# Tuning a nanobody against an Alicyclobacillus cupin

A surface that mixes exposed backbone, hydrophobic side chains and charges of both signs poses a difficult chemical problem. A binder has to cover the nonpolar parts while finding partners for the polar groups it strips of water. This was the task for a nanobody directed at a cupin domain-containing protein from Alicyclobacillus. All structures and outcomes here are predictions from modelling, and none was checked by experiment.

Target sequence: MAKLVKTADLAWEPTNVEGIAGKSLIQFAEGTAKLIRLEPGARYPNHQHPKRTEYAYVLSGNAILTVGDEELEATVGDFLMFPTDTPHALANRSDGDAVLFVGAVYHSDTDH

Starting nanobody: QVQLVESGGGSVQAGGSLRLSCAASGNTDSLYAMGWFRQGPGKEREGVASINIATGYTYYTDSVKGRFTISQDNAKNTIYLQMNSLKPEDTAMYFCAGDDDWLNISVRVNGYKYWGRGTQVTVSS

Computed backbone of the complex, before any changes:
């Protein structure tokens, strides 16, 4: 069944990270999709997730991705893929909001 | 692969306090979001409080702000819900929930993958 979600009609909701709000788009067992908005100075702490691959696309603003000892600045139109076994963090070090689409694919852990 | 076990439920008079615990076991190094939900008689399950395991950041729904406190003890893989100034309206089955998405939109039922069986809290007049 096809669904159209007009994200402008969704409210930004608080998340479990200070300075970051979200709009939930997909919440399946197999994966998720959301928009996130990082206020100036917001930090998504260093973390890793061995059972999930995350990816993001920058819709507006700038974000700094830290992966291991490397920092990458992502700007509008850039696509990010976060490693599952390497710690990574995301930060908005700019003066304006950053908005990203974030998706995740959960790796199957099949026991039958 | 994650089991969540709640404890600390019981009966208390209005104005009293209870502390709930939720112990996580199994593959817990993938847990980044945990929270408490509740379901009263004839009502839908609703969010109460959540915590980011990595940062300690907390979120509360308006109905419990100032009365309830979520906290964690990472050495024990356990979160707590301190419930003060309890009211009969707080009577519910309380559920612990967890998720491996480290950015979780707070207090949404659909945002949590792992669930405990619940512990009953009853507040009498």

Both chains are numbered sequentially, without an antibody numbering scheme. In the starting model, CDR3 ran along target residues E13 to N16 and reached across to K34, Y44 and H47. CDR2 covered the target's P14 and its N16–E18 loop, while CDR1 met H47 and Q48. Each round mutated the best nanobody so far, called the reference, and was compared with it.

## Round 1: Y32I/A33L

This CDR1 pair performed about as well as the reference in silico and was not kept. Y32 had rested against target H47 and hydrogen-bonded to the Q48 backbone, whereas isoleucine only grazed N16. The larger L33 made firmer contact with target N16, but binder N52 lost its packing there, and W102 lost hydrogen bonds to target H47 and E54. New packing may have offset the losses.

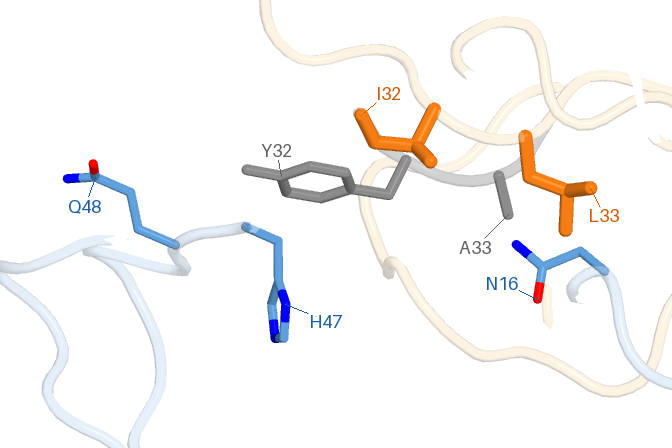
Y32I/A33L near target N16, H47 and Q48, with old side chains gray, new ones orange and target residues blue. Only one of the repeated predictions is pictured each time, with dashes for its possible hydrogen bonds; the description keeps to bonds found in a majority of the models.

## Round 2: N110S

N110S, in CDR3, was neither superior nor inferior by the score, and the reference stood. Asparagine had scarcely reached target Q27. With serine there, a backbone hydrogen bond to Q27 formed, but it apparently added little at this peripheral position.

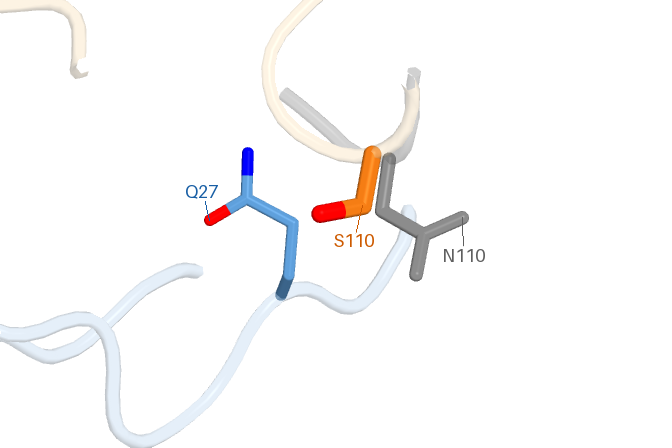
N110S beside target Q27.

## Round 3: N104T

N104T outperformed the starting design in silico and became the reference. Both residues made the same main-chain hydrogen bonds to target N16. Nearby, binder S106 gained packing on target T15 and N110 on Q27, while L103 lost contact with Y44. Threonine is β-branched and favors an extended backbone, so it may have helped hold CDR3 in a shape suited to pairing with the target.

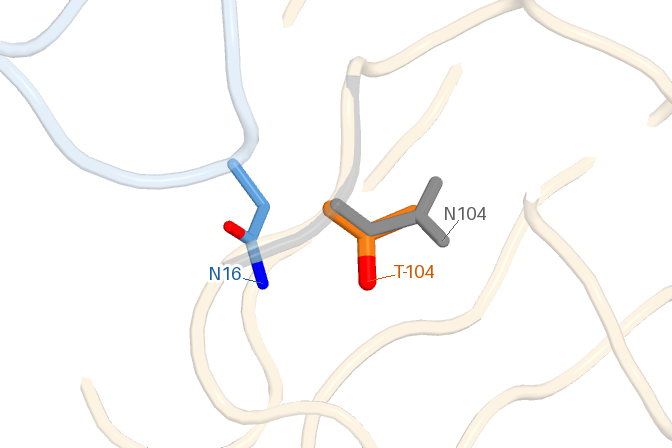
N104T beside target N16.

## Round 4: Y32K/Y57W

Y32K/Y57W was predicted to destabilize the complex severely and was discarded. Y32 had contacted target H47 and Q48, and Y57 in CDR2 had lain across N16, V17 and E18. The mutant could not be placed reliably on the target, leaving no new contacts to interpret. Either the added charge or the bulkier ring could have been responsible.

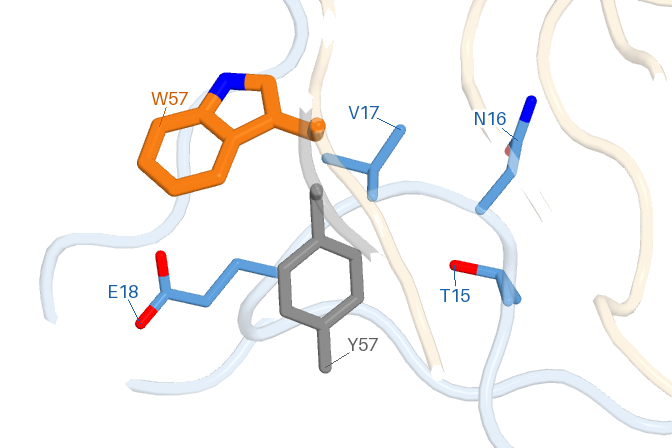
Y57W with target T15, N16, V17 and E18.

## Round 5: S106V

S106V was expected to enhance affinity and joined N104T in the reference. Serine had hydrogen-bonded to the backbone of target T15 and N16. Valine gave up those bonds, kept the main-chain bond to P14, and packed against all three residues. Binder V107 also settled against target E13 and P14, and A33 against N16. Nonpolar coverage by another β-branched residue seemed to be worth more here than the hydroxyl.

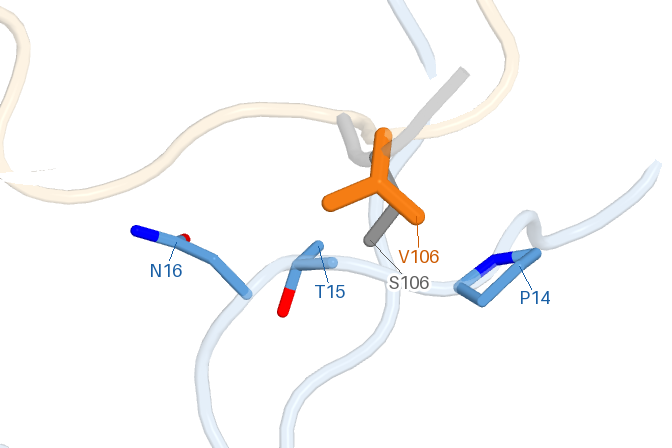
S106V against target P14, T15 and N16.

## Round 6: W102T

With W102T, predicted affinity was essentially unchanged, so tryptophan stayed. W102 had packed among target Y44, H47 and E54 and hydrogen-bonded to the latter two. Threonine lost those hydrogen bonds but still touched H47, kept a backbone bond to N16 and hydrogen-bonded to Y44. A small polar residue could apparently serve this polar recess as well as a large ring.

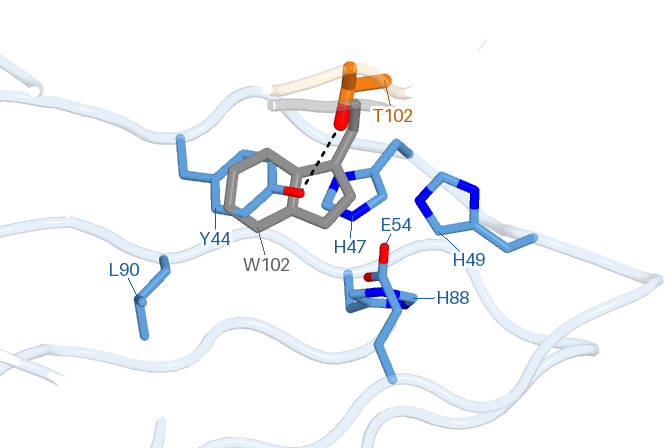
W102T among target Y44, H47, H49, E54, H88 and L90.

## Round 7: V107R/N110H

These CDR3 mutations together roughly tied with the reference by the score and were not adopted. Arginine replaced valine's packing on target E13 with a salt bridge and still touched P14. Histidine preserved the contacts with target Q27 and added a hydrogen bond to S24. The extra polar bonds may only have repaid the cost of displacing water.

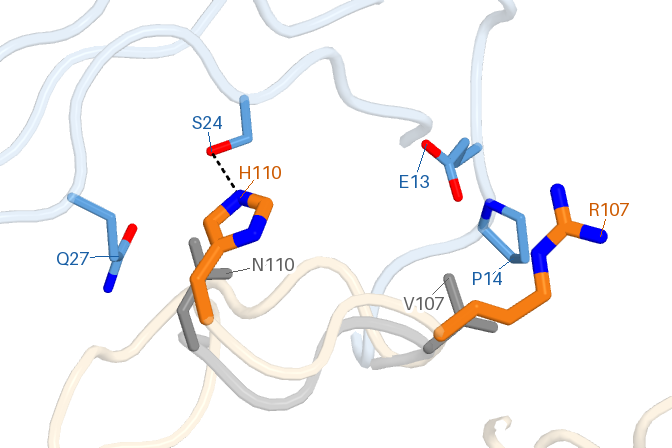
V107R/N110H near target E13, P14, S24 and Q27.

## Round 8: I105M

I105M made no clear difference in silico, and isoleucine remained. I105 had covered target E13, G22, K23 and S24; methionine made similar contacts, exchanging K23 for K34. Binder R108 gained packing on target S24, while V107 lost its contacts with E13 and P14. This patch seemed to accept either shape of sizeable hydrophobic side chain.

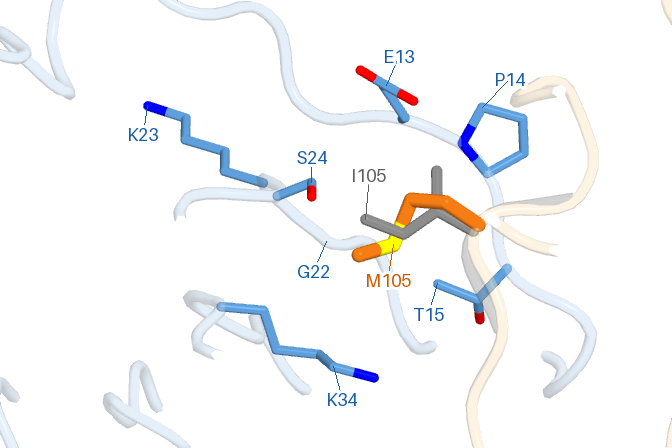
I105M with target E13, G22, K23, S24 and K34.

## Round 9: I105G

I105G was expected to reduce affinity sharply and was rejected. Glycine left the target's G22–S24 strand uncovered and merely brushed P14 and T15. Binder V107 and N110 lost their packing too. Since methionine had been tolerated, the likely problem was the missing nonpolar bulk, perhaps compounded by a more flexible loop.

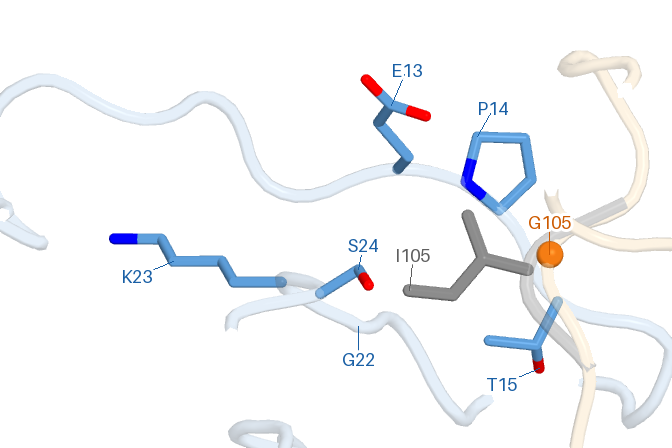
I105G with target E13 to T15 and G22 to S24.

## Round 10: N110I

N110I underperformed the reference in silico and was dropped. Isoleucine kept both the packing and the backbone hydrogen bond with target Q27, and binder D100 gained a backbone bond to target R52, so the contacts did not explain the decline. Serine and histidine had been tolerated, suggesting that this position preferred a polar residue.

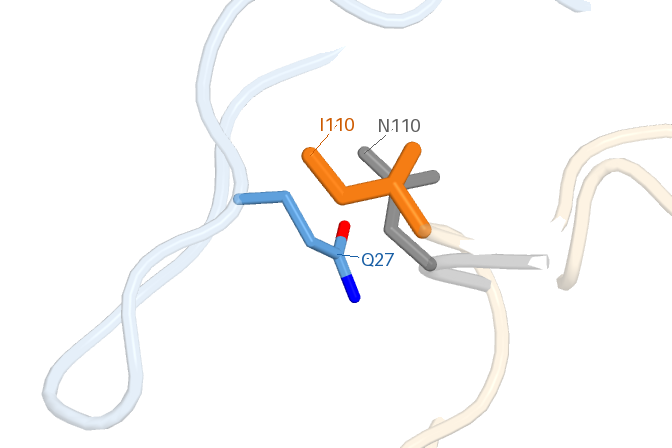
N110I beside target Q27.

## Round 11: T104N

Restoring asparagine with T104N was predicted to destabilize the complex, so threonine stayed. The main-chain bonds to target N16 again persisted. Binder A33 lost its packing on N16 and W102 its hydrogen bond to H47, while D100 gained a backbone bond to target R52. Threonine's advantage thus held alongside V106, consistent with an effect on loop shape.

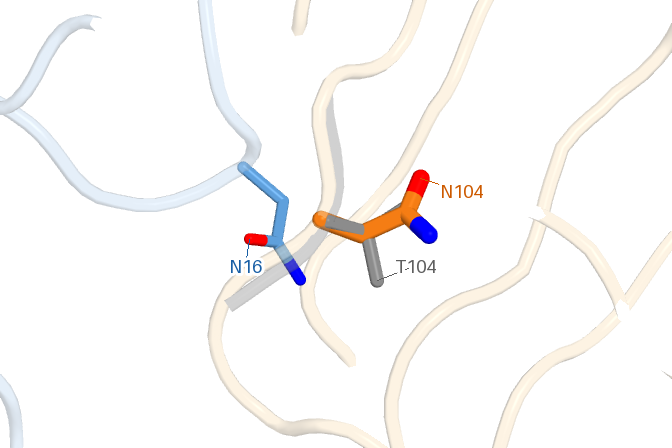
T104N beside target N16.

## Round 12: Y59K

The CDR2 mutation Y59K was inferior by the score and was not retained. Both side chains touched target P14. Binder D100 gained a salt bridge to target R52, and W102 lost its hydrogen bond to H47. Aromatic rings stack well against proline, and a flexible lysine was probably a poorer partner for it.

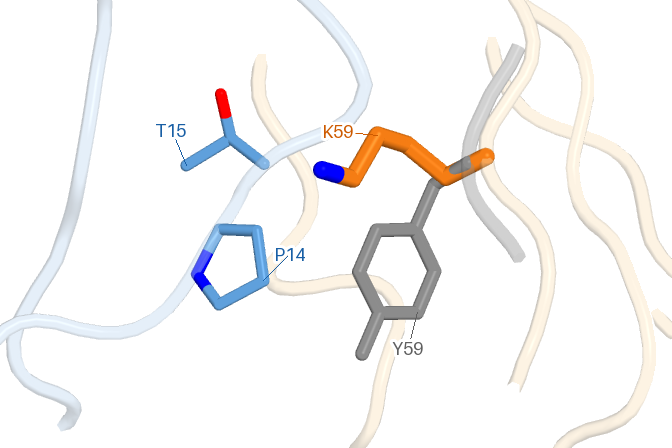
Y59K near target P14 and T15.

## Round 13: Y57L/L103Q

Y57L/L103Q underperformed badly in silico and left the reference in place. Y57 had covered the target's N16–E18 loop, and L103 in CDR3 had nestled among T15, V17, I20 and I36. No dependable binding arrangement emerged for the mutant. Burying a polar amide in that hydrophobic pocket could be costly, but its effect could not be separated from the loss of tyrosine.

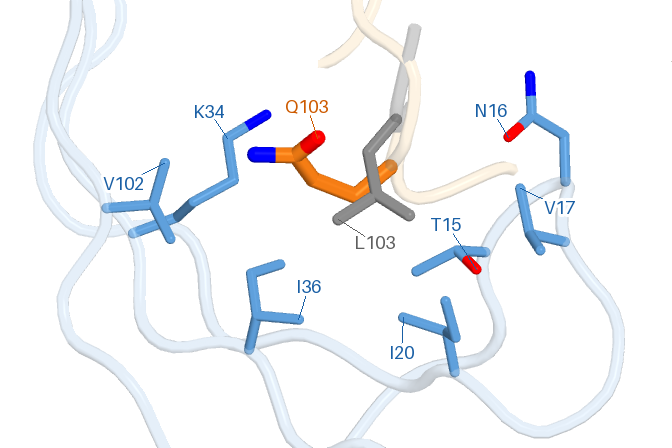
L103Q among target T15, V17, I20, K34, I36 and V102.

## Round 14: Y57R/L103F

A large drop in affinity was expected for Y57R/L103F, which was also set aside. Arginine kept contact with target V17 and E18 but lost N16. Phenylalanine held I20 and I36 and reached Y44, yet no longer packed on T15 or V17. Binder W102 lost hydrogen bonds to target N16 and H47, although D100 gained bonds to R52. Either mutation may have loosened the fit around the target loop.

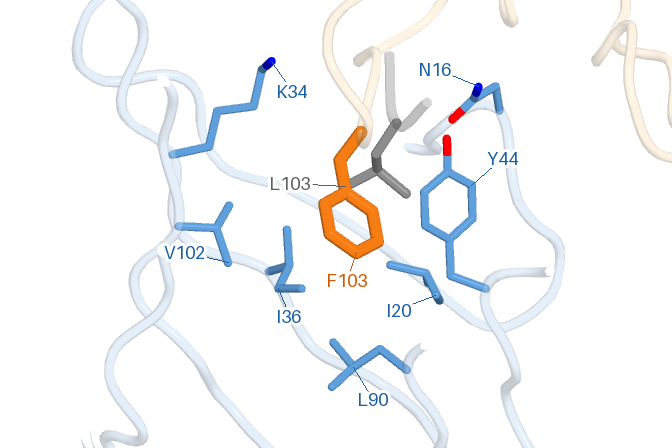
L103F among target N16, I20, K34, I36, Y44 and L90.

## Round 15: T55V

T55V, in CDR2, was predicted to destabilize the complex and was not carried forward. Threonine had no persistent target contact in this reference, whereas valine packed on target P45. Binder W102 lost its hydrogen bond to H47, but that had also happened in neutral rounds, so the contacts offered little explanation. The hydroxyl may have suited a partly exposed position.

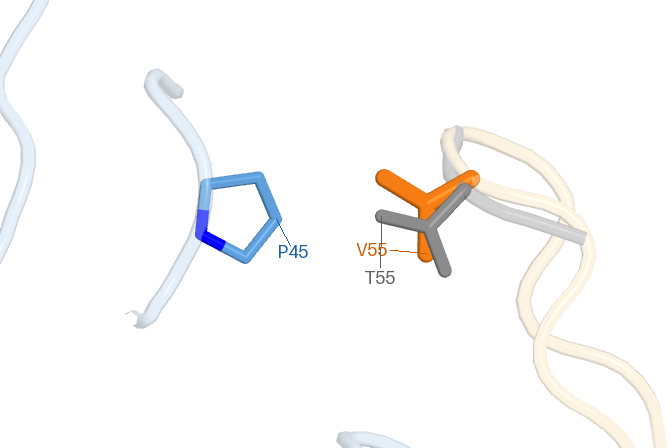
T55V beside target P45.

## Round 16: W102T/V107F

W102T/V107F was superior by the score and became the reference, retaining T104 and V106. T102 hydrogen-bonded to target Y44 and packed on Y44 and H47, giving up tryptophan's contact with E54. F107 lost valine's packing on target E13 and P14 and made no lasting contact of its own. Binder D100 gained packing on target Y106 and R108 on S24, while A33's contact with N16 and N110's backbone bond to Q27 disappeared.

W102T alone had been neutral and V107F was never tried alone, so the gain could have come from phenylalanine or from the combination, perhaps through a change in how CDR3 sat.

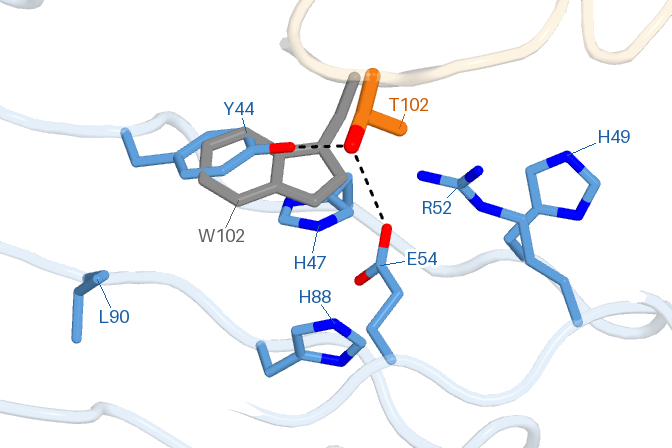
W102T among target Y44, H47, H49, R52 and E54.

## Round 17: N110S

In this new background, N110S left the predicted stability of the complex about the same, and asparagine was kept. The shorter serine reduced the packing on target Q27 to a glancing contact. As in round 2, little seemed to depend on which small polar residue sat here.

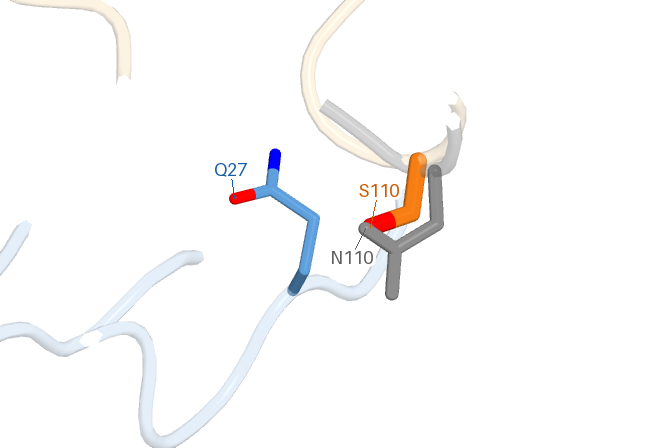
N110S near target Q27.

## Round 18: Y32F/Y57N

By the score, Y32F/Y57N was far inferior and was rejected. Without a hydroxyl, F32 lost the hydrogen bond to the target's Q48 backbone, and N57 no longer covered N16, V17 and E18. Binder Y59 shifted from target P14 to N16, and T55 came away from P45. Because Y32 had been replaceable in round 1, losing Y57 was the likelier cause, though this was not isolated.

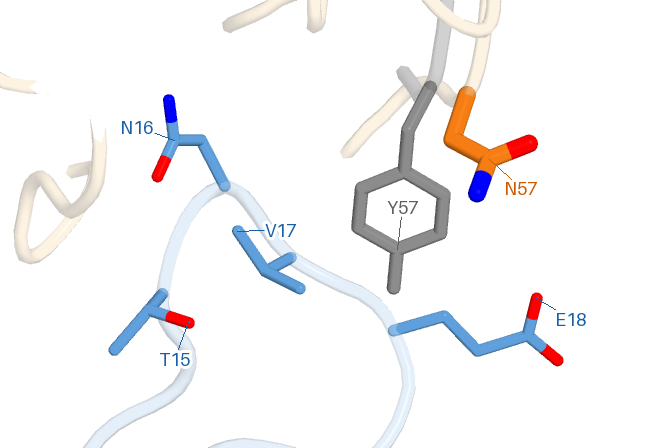
Y57N with target T15, N16, V17 and E18.

## Round 19: Y32V/D101G

Y32V/D101G was predicted to destabilize the complex greatly, and the reference held. Valine lost the hydrogen bond to target Q48. D101 in CDR3 had formed salt bridges with target K34 and R52, despite lying near the like charge of E54, and glycine abolished both. Binder N52 and Y57 also lost packing on target N16, and a few new contacts did not compensate. The missing salt bridges were a plausible cause, but both mutations may have contributed.

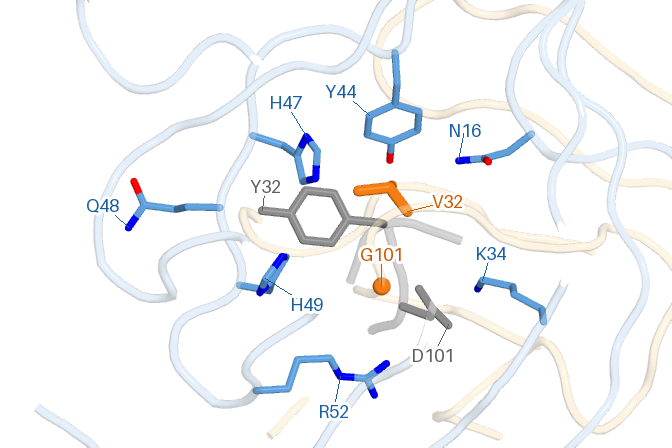
Y32V/D101G near target N16, K34, Y44, Q48 and R52.

## The resulting design

The best design came from round 16 and carried W102T/N104T/S106V/V107F. It far outperformed the starting nanobody in silico, although its interface was predicted with only moderate confidence.

Final nanobody: QVQLVESGGGSVQAGGSLRLSCAASGNTDSLYAMGWFRQGPGKEREGVASINIATGYTYYTDSVKGRFTISQDNAKNTIYLQMNSLKPEDTAMYFCAGDDDTLTIVFRVNGYKYWGRGTQVTVSS

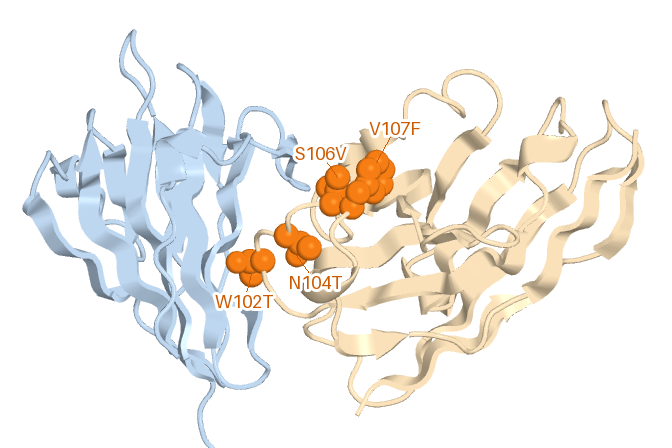
The whole final complex, with the target pale blue, the nanobody pale orange and the changed side chains as orange spheres.

## What this target wants from a binder

The predictions favored a CDR3 that paired its backbone with target P14 and N16, with β-branched threonine at binder position 104 and valine at 106. Position 105 needed hydrophobic bulk, isoleucine or methionine, over target G22 to S24. Binder L103 filled the pocket around target V17, I20 and I36, and D101 matched the positive charges of K34 and R52. Both looked worth preserving, although neither was mutated alone. Position 102 did not need a large ring, and threonine there was favored together with F107.

In CDR2, the models favored tyrosine at 59 against target P14 and threonine at 55. Every design lacking Y57, which covered the target's N16–E18 loop, fared far worse, though each carried a second mutation.

The predictions argued against glycine at binder position 105, lysine at 59, and nonpolar replacements at the peripheral positions 55 and 110. Extra hydrogen bonds or salt bridges were no guarantee of improvement; close nonpolar packing along a well-paired backbone appeared to be the better guide.